# Reshaping an antibody against a Rhizobium immunity protein

Our target was immunity protein 42 of a polymorphic toxin system from Rhizobium: MIFGNKEHFAIESGVSKFLKSKNQMAIGFFNIYINSFQYGVRKEDASILGSSYYEVKNRIKDTGKHGFSKLLSAAEIIHIFQYESYGIGSRVDDLIAHQDGKLLQEIIDNKIVWAPDGDAAFDDGGHVFQIDEGKMVRIIGFINDIPAKNTSEIRIEAVKFYKILQDWSDFFYKDWDRNH

We began with this antibody Fv: VH: DVQLQESGPSLVKPSQTLSLTCSVTGDSVKYRPWSWIRKFPGNRLEYMGYVDYSGNTRYNPSLKSRISITRDTSKNQYYLDLNSVTTEDTATYYCANDFRGYWGQGTLVTVSA VL: DIVLTQSPATLSVTPGNSVSLSCRASQSVKSYLHWYQQKSHESPRLLIKYADQRESGIPSRFRGRGRGTRFRLSINSVETEDFGMYFCQQLYRRRYTFGGGTKLEIK

Folding the sequences together gives this model.
């Protein structure tokens, strides 16, 4: 079940088992596609989909609030995240040396990280950042490796982006409600 | 100057829950992953688990039925609960951000009747 | 889980000589490997992060190298302060494990 366009931006889920708990909802997979790259584990039992559902609902609730104060390349944003969170790389960049973790604080506080570490749906190492830019939404995907791998990026109209999220969450909730 | 300090009991009886607190200064538990690691007699280190910046946890599979790691971002603390301990859980317990090399002093916990 | 095998278990050396400590992973950990020193009654001290990046304040006589499944920590001209335990840790895909350690002792 796919919402959006895999060659640009899409989300896809598959259910292997519905669960009675509204907090868990289902066992299955949740994948994000950015510029034809797939992020997320593609297996029947990859994760508990309630977490994916509520993350999407929260992102819709916070429409326009996932902003970032700096105009940086995807590589620069990824480097800030990797260095400040995990110590990956070096502190030779002036941007990192001067900011004392403030850009990481913004990434976390504005919930820019959609697919974080610790989410079993993304145990393939996939990370997805969402940055709201007014009429557009910038989406960055990568595999959190040294160096980062399979990096992809798109900008999509905010109206289209949030419609994809809404349509998926509505379908998934109705599918769960009917089948648990 | 990031500093981590473990606190909790030094003696726990078998079948009880071991509960430890890590107090962090100089950094925020909100923005980074934070770990619990233990050292057994005989110098074997075991990674127990972590809690990340989103509040998600990852546990060593050998402990997953017994372990809980939580945090309180307002107190800048994170916690270890290990249920149903046995004498095999006797170890020095460390809180750490092992990605960046910050470790607490460690606290010896003895499990004994 | 990824098993790290350190060898030798004990390494006896006269100060001034050079040594090399081995850490072998059961599967690739890419460059996600740290080296720690731990002396008696102290917490571990990070020496080398991510295979070959020396931590700030660590003497240049410590060098890490390796990638994938085979890693080494070299100590050129061992000093008396270097005796103690050395551990490798892999941080690949958040399933972190430690090696069994190498004890570096005076010959």
């Amino acid at each position: 079940m796919i919402f959006g366009n895999k060659e640009h931006f899409a989300i896809e889920s598959g259910v292997s088992k519905f669960l009675k708990s509204k907090n868990q909802m289902a066992i299955g997979f949740f994948n994000i596609y950015i510029n034809s790259f797939q992020y997320g584990v593609r297996k029947e039992d990859a994760s508990i989909l309630g977490s994916s559902y509520y993350e999407v609902k929260n992102r819709i609730k916070d429409t326009g609030k996932h902003g970032f104060s700096k105009l940086l390349s995807a590589a620069e944003i990824i480097h800030i995240f990797q260095y400040e969170s995990y110590g990956i790389g070096s502190r030779v960049d002036d941007l990192i040396a001067h900011q004392d973790g403030k850009l990481l604080q913004e990434i976390i506080d504005n919930k820019i990280v959609w697919a974080p570490d610790g989410d079993a749906a993304f145990d393939d190492g996939g990370h997805v950042f969402q940055i709201d830019e007014g009429k557009m939404v910038r989406i960055i995907g990568f595999i959190n490796d040294i160096p980062a791998k399979n990096t992809s990026e798109i900008r999509i109209e905010a109206v289209k982006f949030y419609k994809i999220l809404q349509d998926w969450s509505d379908f998934f909730y109705k599918d769960w409600d009917r089948n648990h | 100057d990031v500093q981590l300090q473990e606190s909790g009991p030094s003696l726990v009886k078998p079948s009880q829950t071991l509960s430890l607190t890590c107090s962090v200064t100089g950094d925020s538990v909100k923005y980074r992953p934070w770990s619990w690691i233990r050292k057994f007699p005989g110098n074997r280190l075991e990674y127990m688990g972590y809690v990340d910046y989103s509040g998600n946890t990852r546990y060593n599979p050998s402990l997953k039925s017994r372990i809980s790691i939580t945090r309180d971002t307002s107190k800048n603390q994170y916690y270890l609960d290990l249920n149903s301990v046995t004498t095999e859980d006797t170890a020095t317990y460390y809180c750490a951000n092992d990605f960046r090399g910050y470790w607490g002093q460690g606290t010896l916990v003895t499990v004994s009747a | 889980d990824i098993v790290l095998t350190q060898s030798p278990a004990t390494l006896s050396v006269t100060p001034g000589n050079s040594v090399s400590l081995s850490c072998r992973a059961s599967q690739s950990v890419k460059s996600y490997l740290h080296w720690y020193q731990q002396k008696s009654h102290e917490s571990p001290r990070l020496l080398i992060k991510y295979a070959d990046q020396r931590e700030s304040g660590i003497p240049s006589r410590f060098r890490g190298r390796g990638r994938g499944t085979r890693f080494r920590l070299s100590i050129n001209s061992v000093e008396t302060e270097d005796f103690g335990m050395y551990f490798c840790q892999q941080l690949y895909r958040r399933r972190y494990t430690f090696g069994g350690g190498t004890k570096l002792e005076i010959k």

The site combined a helical face, including target F81, E84, Y86, I108 and D109, with acidic loops around D117, D123 and D145. The heavy chain covered the helical face, while the light chain lay against target I88, D145 and I146. I number residues sequentially along each chain, without an antibody numbering scheme.

All structures and binding outcomes were computed, and none was checked by experiment. Each variant was built on the best design so far, which I call the reference.

## 1. Heavy-chain Y31E/R32S/Y53W

We first evaluated heavy-chain Y31E/R32S/Y53W, and the result was predicted to be a far looser binder than the reference. Originally, heavy-chain Y31 had hydrogen-bonded to target D109, R32 had formed a salt bridge with target E84, and Y53 had rested on target F81, I108 and P116. The variant could not be placed reliably. Adding negative charge and removing positive charge probably suited this acidic surface poorly, although the larger tryptophan may also have mattered.

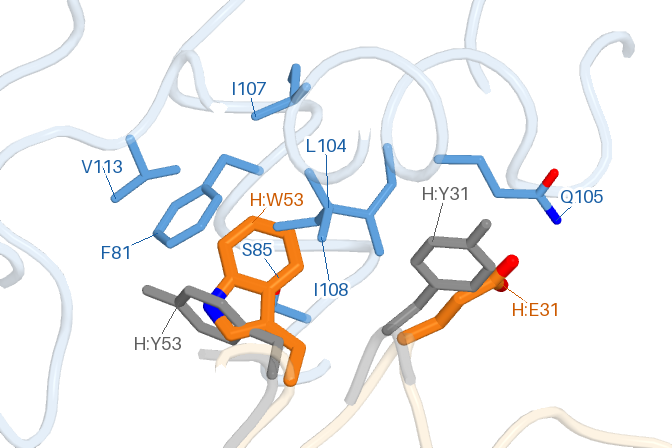
Heavy-chain Y53W and Y31E are laid onto the reference pose, with old side chains gray, new ones orange, and target residues, including F81, Q105 and I108, blue. These views use one predicted model apiece and draw its polar contacts as dashes; the text follows the consensus of the predictions, so the two can differ.

## 2. Heavy-chain S54Y

According to the model, heavy-chain S54Y likely enhanced binding greatly, and this variant became the reference. The serine in CDR-H2 had only grazed target P116 and D117. Tyrosine reached across target I108, K111, V113 and P116 and hydrogen-bonded to the V113 backbone. Its neighbour, heavy-chain Y53, also gained contact with V113. My reading is that the ring covered a largely nonpolar patch that serine was too small to fill.

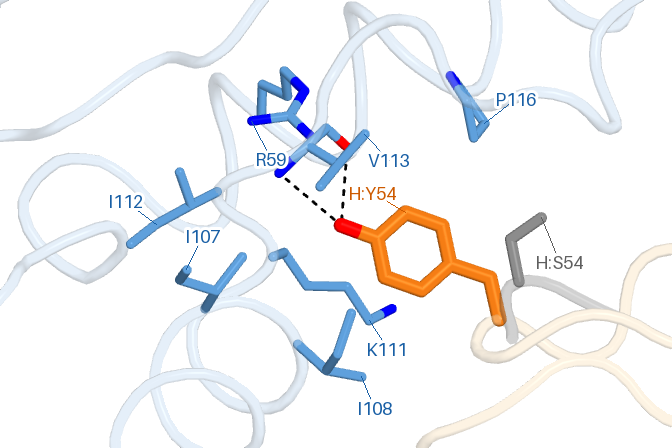
Heavy-chain S54Y is shown with target I108, K111, V113 and P116.

## 3. Heavy-chain Y31K

Heavy-chain Y31K, within CDR-H1, disfavored binding in the prediction. Tyrosine had lain along target Q105, I108 and D109, with a hydrogen bond to D109. You might expect lysine to pair with that aspartate, but it retained only the Q105 contact. A complementary charge apparently could not replace the fit of the ring.

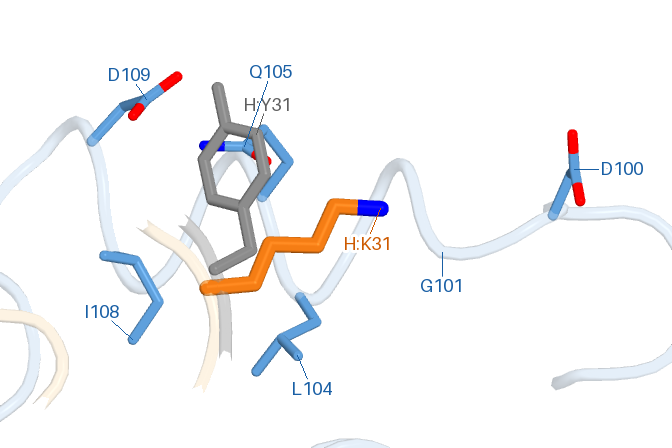
Heavy-chain Y31K is shown beside target Q105, I108 and D109.

## 4. Heavy-chain Y31F

After heavy-chain Y31F, the modelled interface was plausibly less stable than the reference. Phenylalanine preserved the packing against target Q105, I108 and D109 but could not hydrogen-bond to D109. That suggested the hydroxyl itself was useful, although here, as with lysine, heavy-chain P33 also lost its contact with target Y86.

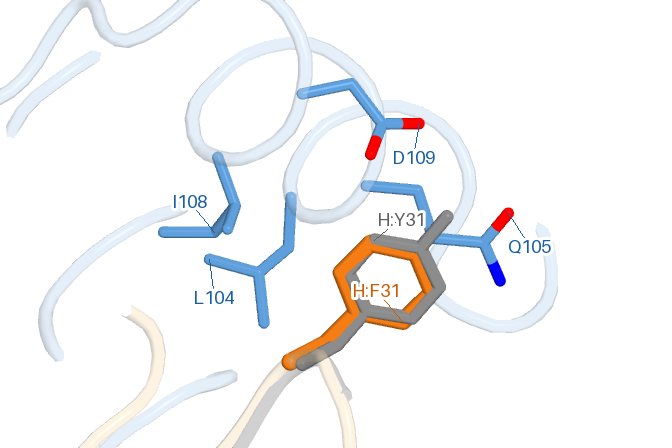
Heavy-chain Y31F appears with target L104, Q105, I108 and D109.

## 5. Heavy-chain D52E/Y54L and light-chain R94P

Heavy-chain D52E/Y54L with light-chain R94P was predicted to leave the antibody less able to bind. Heavy-chain D52 had been marginal, and glutamate found no lasting partner. Leucine kept only target P116 from the tyrosine's patch. In CDR-L3, proline gave up the arginine's salt bridge to target D123 and its hydrogen bond to the D117 backbone. Losses on either chain could have explained the result.

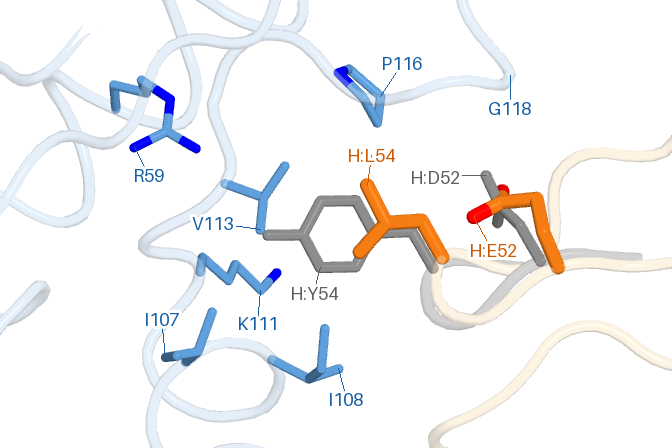
Heavy-chain Y54L and D52E are shown near target I108, V113, P116 and G118.

## 6. Heavy-chain Y31R/Y53P/R100G

Given heavy-chain Y31R/Y53P/R100G, the variant was expected to fall far short of the reference in binding. Both tyrosines had leaned on target I108, and heavy-chain R100 in CDR-H3 had hydrogen-bonded to the backbone of target Y83 and E84. No trustworthy pose emerged. Removing several anchors together was probably too disruptive, and proline and glycine may also have altered the loops.

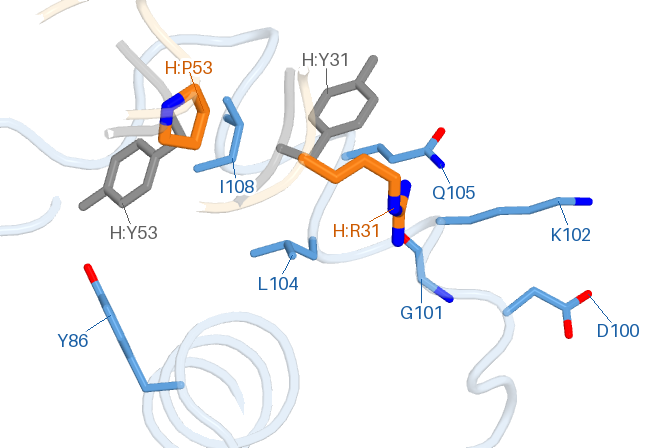
Heavy-chain Y53P and Y31R are laid onto the reference pose near target Y86, L104, Q105 and I108.

## 7. Heavy-chain Y54N

Next came heavy-chain Y54N, computed to be a much looser binder than the reference. Asparagine merely brushed target P116, giving up the broad packing and the V113 backbone bond. Farther away, the light chain lost some contact with target D123. This single mutation supported the idea that the patch needed more reach than a small polar side chain offered.

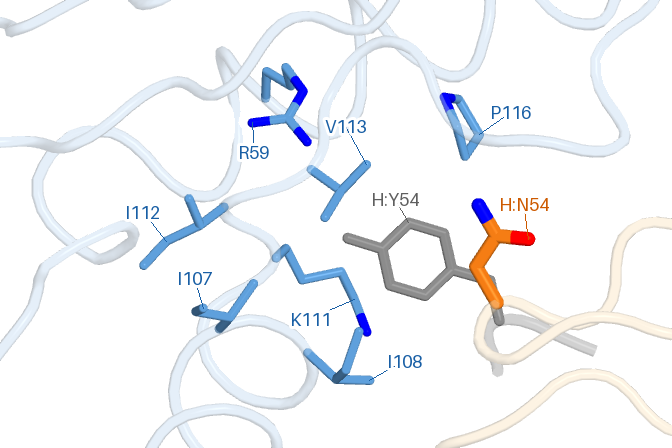
Heavy-chain Y54N appears with target I108, K111, V113 and P116.

## 8. Heavy-chain Y31P/R58K and light-chain Y50F

The model indicated that heavy-chain Y31P/R58K with light-chain Y50F likely diminished binding sharply. Proline still touched the target helix but lacked the bond to D109. Lysine settled against target G118 without the arginine's salt bridge to D123. Phenylalanine kept target G87, I88 and I146 but lost both packing and a backbone bond at Y86. Each mutation thus removed a polar interaction, and their costs could not be separated.

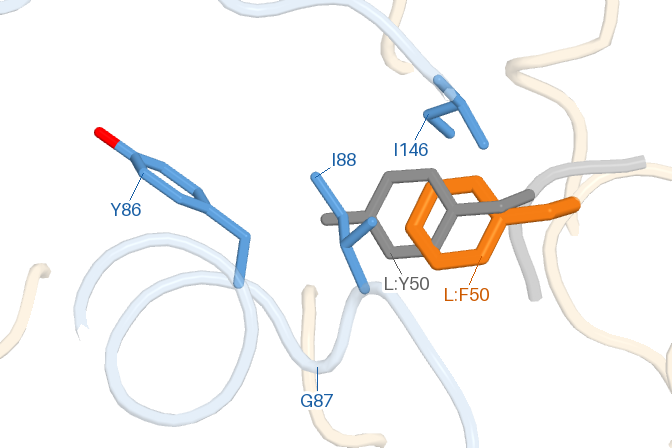
Light-chain Y50F is shown with target Y86, G87, I88 and I146.

## 9. Heavy-chain F99L and light-chain S31D

Heavy-chain F99L in CDR-H3 and light-chain S31D in CDR-L1 together disfavored predicted binding. Leucine still met target Y86, and aspartate, like serine, scarcely reached target I146. Heavy-chain P33 lost its packing against Y86, but otherwise the contacts explained little.

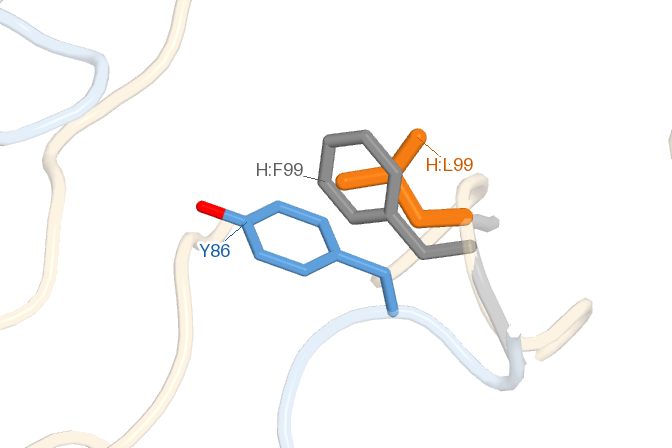
Heavy-chain F99L is shown beside target Y86.

## 10. Heavy-chain Y31R/Y54Q and light-chain Y32Q

With heavy-chain Y31R/Y54Q and light-chain Y32Q, the computed interface was plausibly far less stable. The heavy-chain tyrosines had flanked target I108, while light-chain Y32 had covered target D145 and I146 and bonded to the N144 and D145 backbone. The variant's placement was too uncertain to assign contacts. I suspect that flexible polar side chains were poor substitutes for these broad rings.

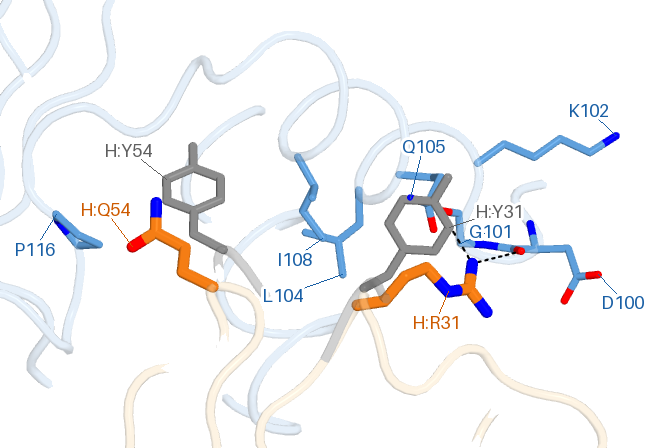
Heavy-chain Y31R and Y54Q appear with target L104, Q105, I108 and P116.

## 11. Light-chain Y50R

Light-chain Y50R was predicted to leave the antibody less able to bind than the reference. This CDR-L2 tyrosine had nestled against target Y86, G87, I88 and I146 and bonded to the Y86 backbone. Arginine only skimmed target G89 and I146. Light-chain R93 gained a salt bridge to target D145 amid other shifts, but that apparently did not repay the loss of a ring on a mostly hydrophobic surface.

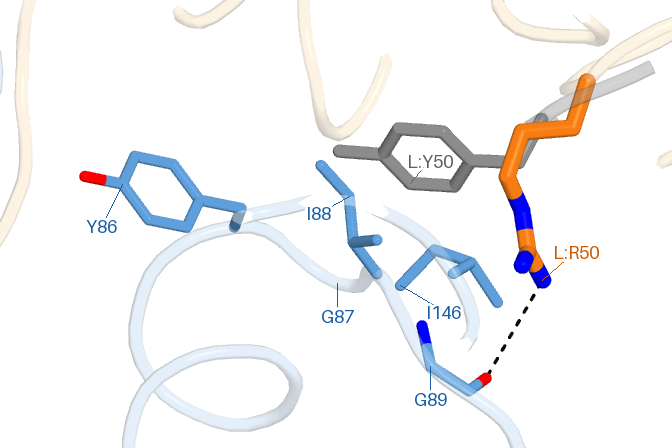
Light-chain Y50R is shown near target Y86, I88, G89 and I146.

## 12. Heavy-chain Y54F and light-chain Y50T

Given heavy-chain Y54F and light-chain Y50T, binding was expected to fall well below that of the reference. The tyrosines had bonded to the backbone of target V113 and Y86, respectively. Phenylalanine lacked the hydroxyl, and threonine lacked the ring and its reach. With no dependable pose, and neither mutation tested alone, we could not tell which mattered more.

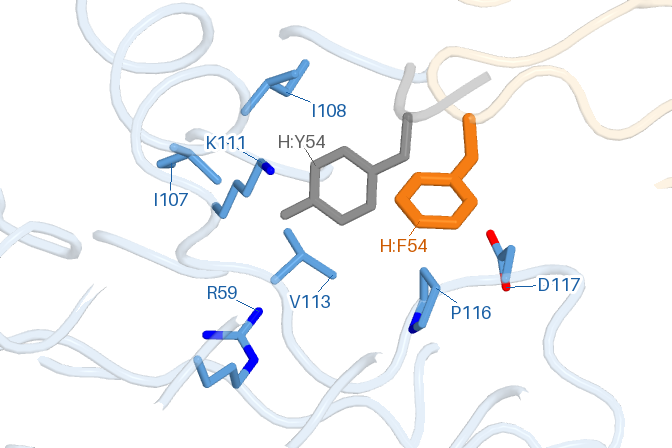
Heavy-chain Y54F appears with target I108, K111, V113 and P116.

## 13. Heavy-chain N56R and light-chain Y32F

We then evaluated heavy-chain N56R with light-chain Y32F, which gave a tighter predicted binder and became the reference. The CDR-H2 asparagine had hardly touched target P116, whereas arginine formed salt bridges with target E55 and D119. Light-chain F32 stayed against target D145 and I146 without the tyrosine's backbone bonds. A long, positive side chain among acidic residues was an appealing explanation, but the gain belonged to the pair.

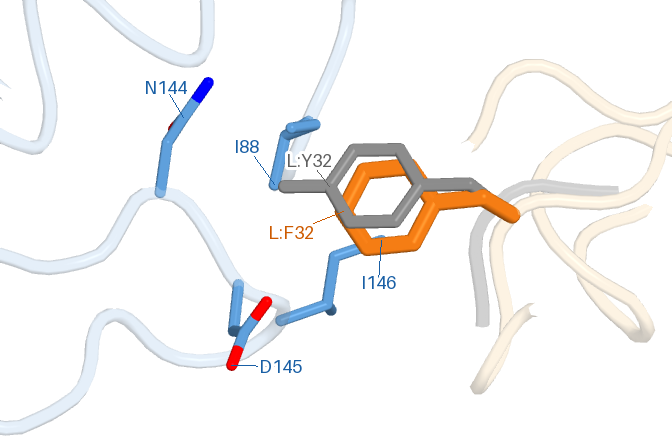
Light-chain Y32F is shown with target I88, N144, D145 and I146.

## 14. Heavy-chain P33I and light-chain S31G/R93N

By the model's account, heavy-chain P33I with light-chain S31G/R93N likely enhanced binding, and these mutations were kept. In the reference, heavy-chain P33 had only grazed target S85, whereas isoleucine packed against Y86. Light-chain position 31 remained peripheral. Light-chain N93 gave up the arginine's contacts with target D124, G125 and D145, while light-chain R67, in the framework, picked up a salt bridge to D145. Better hydrophobic packing and this exchange of partners may have helped, though no mutation was isolated.

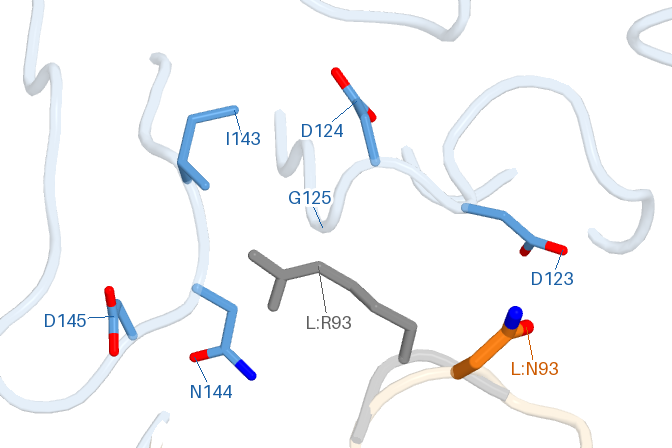
Light-chain R93N appears near target D123, D124, G125 and D145.

## What this target wanted from a binder

The best design was variant 14, predicted to bind far better than the start. It carried heavy-chain P33I/S54Y/N56R and light-chain S31G/Y32F/R93N: VH: DVQLQESGPSLVKPSQTLSLTCSVTGDSVKYRIWSWIRKFPGNRLEYMGYVDYYGRTRYNPSLKSRISITRDTSKNQYYLDLNSVTTEDTATYYCANDFRGYWGQGTLVTVSA VL: DIVLTQSPATLSVTPGNSVSLSCRASQSVKGFLHWYQQKSHESPRLLIKYADQRESGIPSRFRGRGRGTRFRLSINSVETEDFGMYFCQQLYNRRYTFGGGTKLEIK

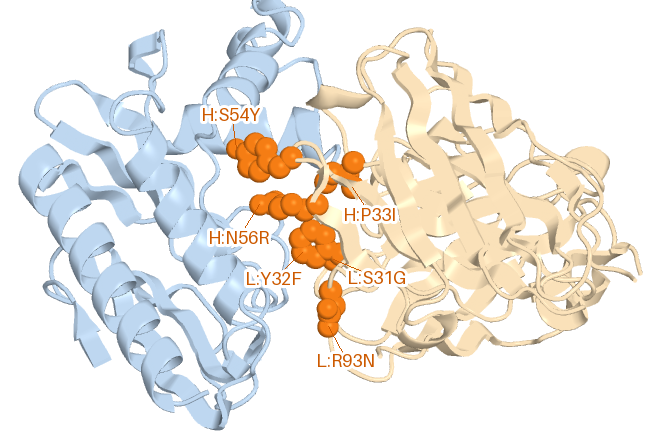
The final complex is shown with the target pale blue, the antibody pale orange, and side chains that differ from the start as orange spheres.

So what should you take away? The predictions favored tyrosines that both packed and hydrogen-bonded: heavy-chain Y54 at target I108 and V113, heavy-chain Y31 at target D109, and light-chain Y50 at target Y86 and I88. Around them, the models placed nonpolar bulk, with heavy-chain Y53 on target F81, heavy-chain I33 and F99 on target Y86, and light-chain F32 on target I146.

The favored design also met acidic residues with positive ones. Heavy-chain K30, R32 and R58 paired with target D109, E84 and D123, respectively, light-chain K30 and R67 with target D145, and light-chain R94 with target D123. Heavy-chain R56 ended up along target P116 to G118 without its earlier salt bridges, so its role was less certain.

The predictions argued against shrinking heavy-chain Y54 to a small polar residue, removing the hydroxyl of heavy-chain Y31, or replacing several anchors at once. Even on this acidic target, they favored tyrosine over the positive side chains tried at heavy-chain position 31 and light-chain position 50.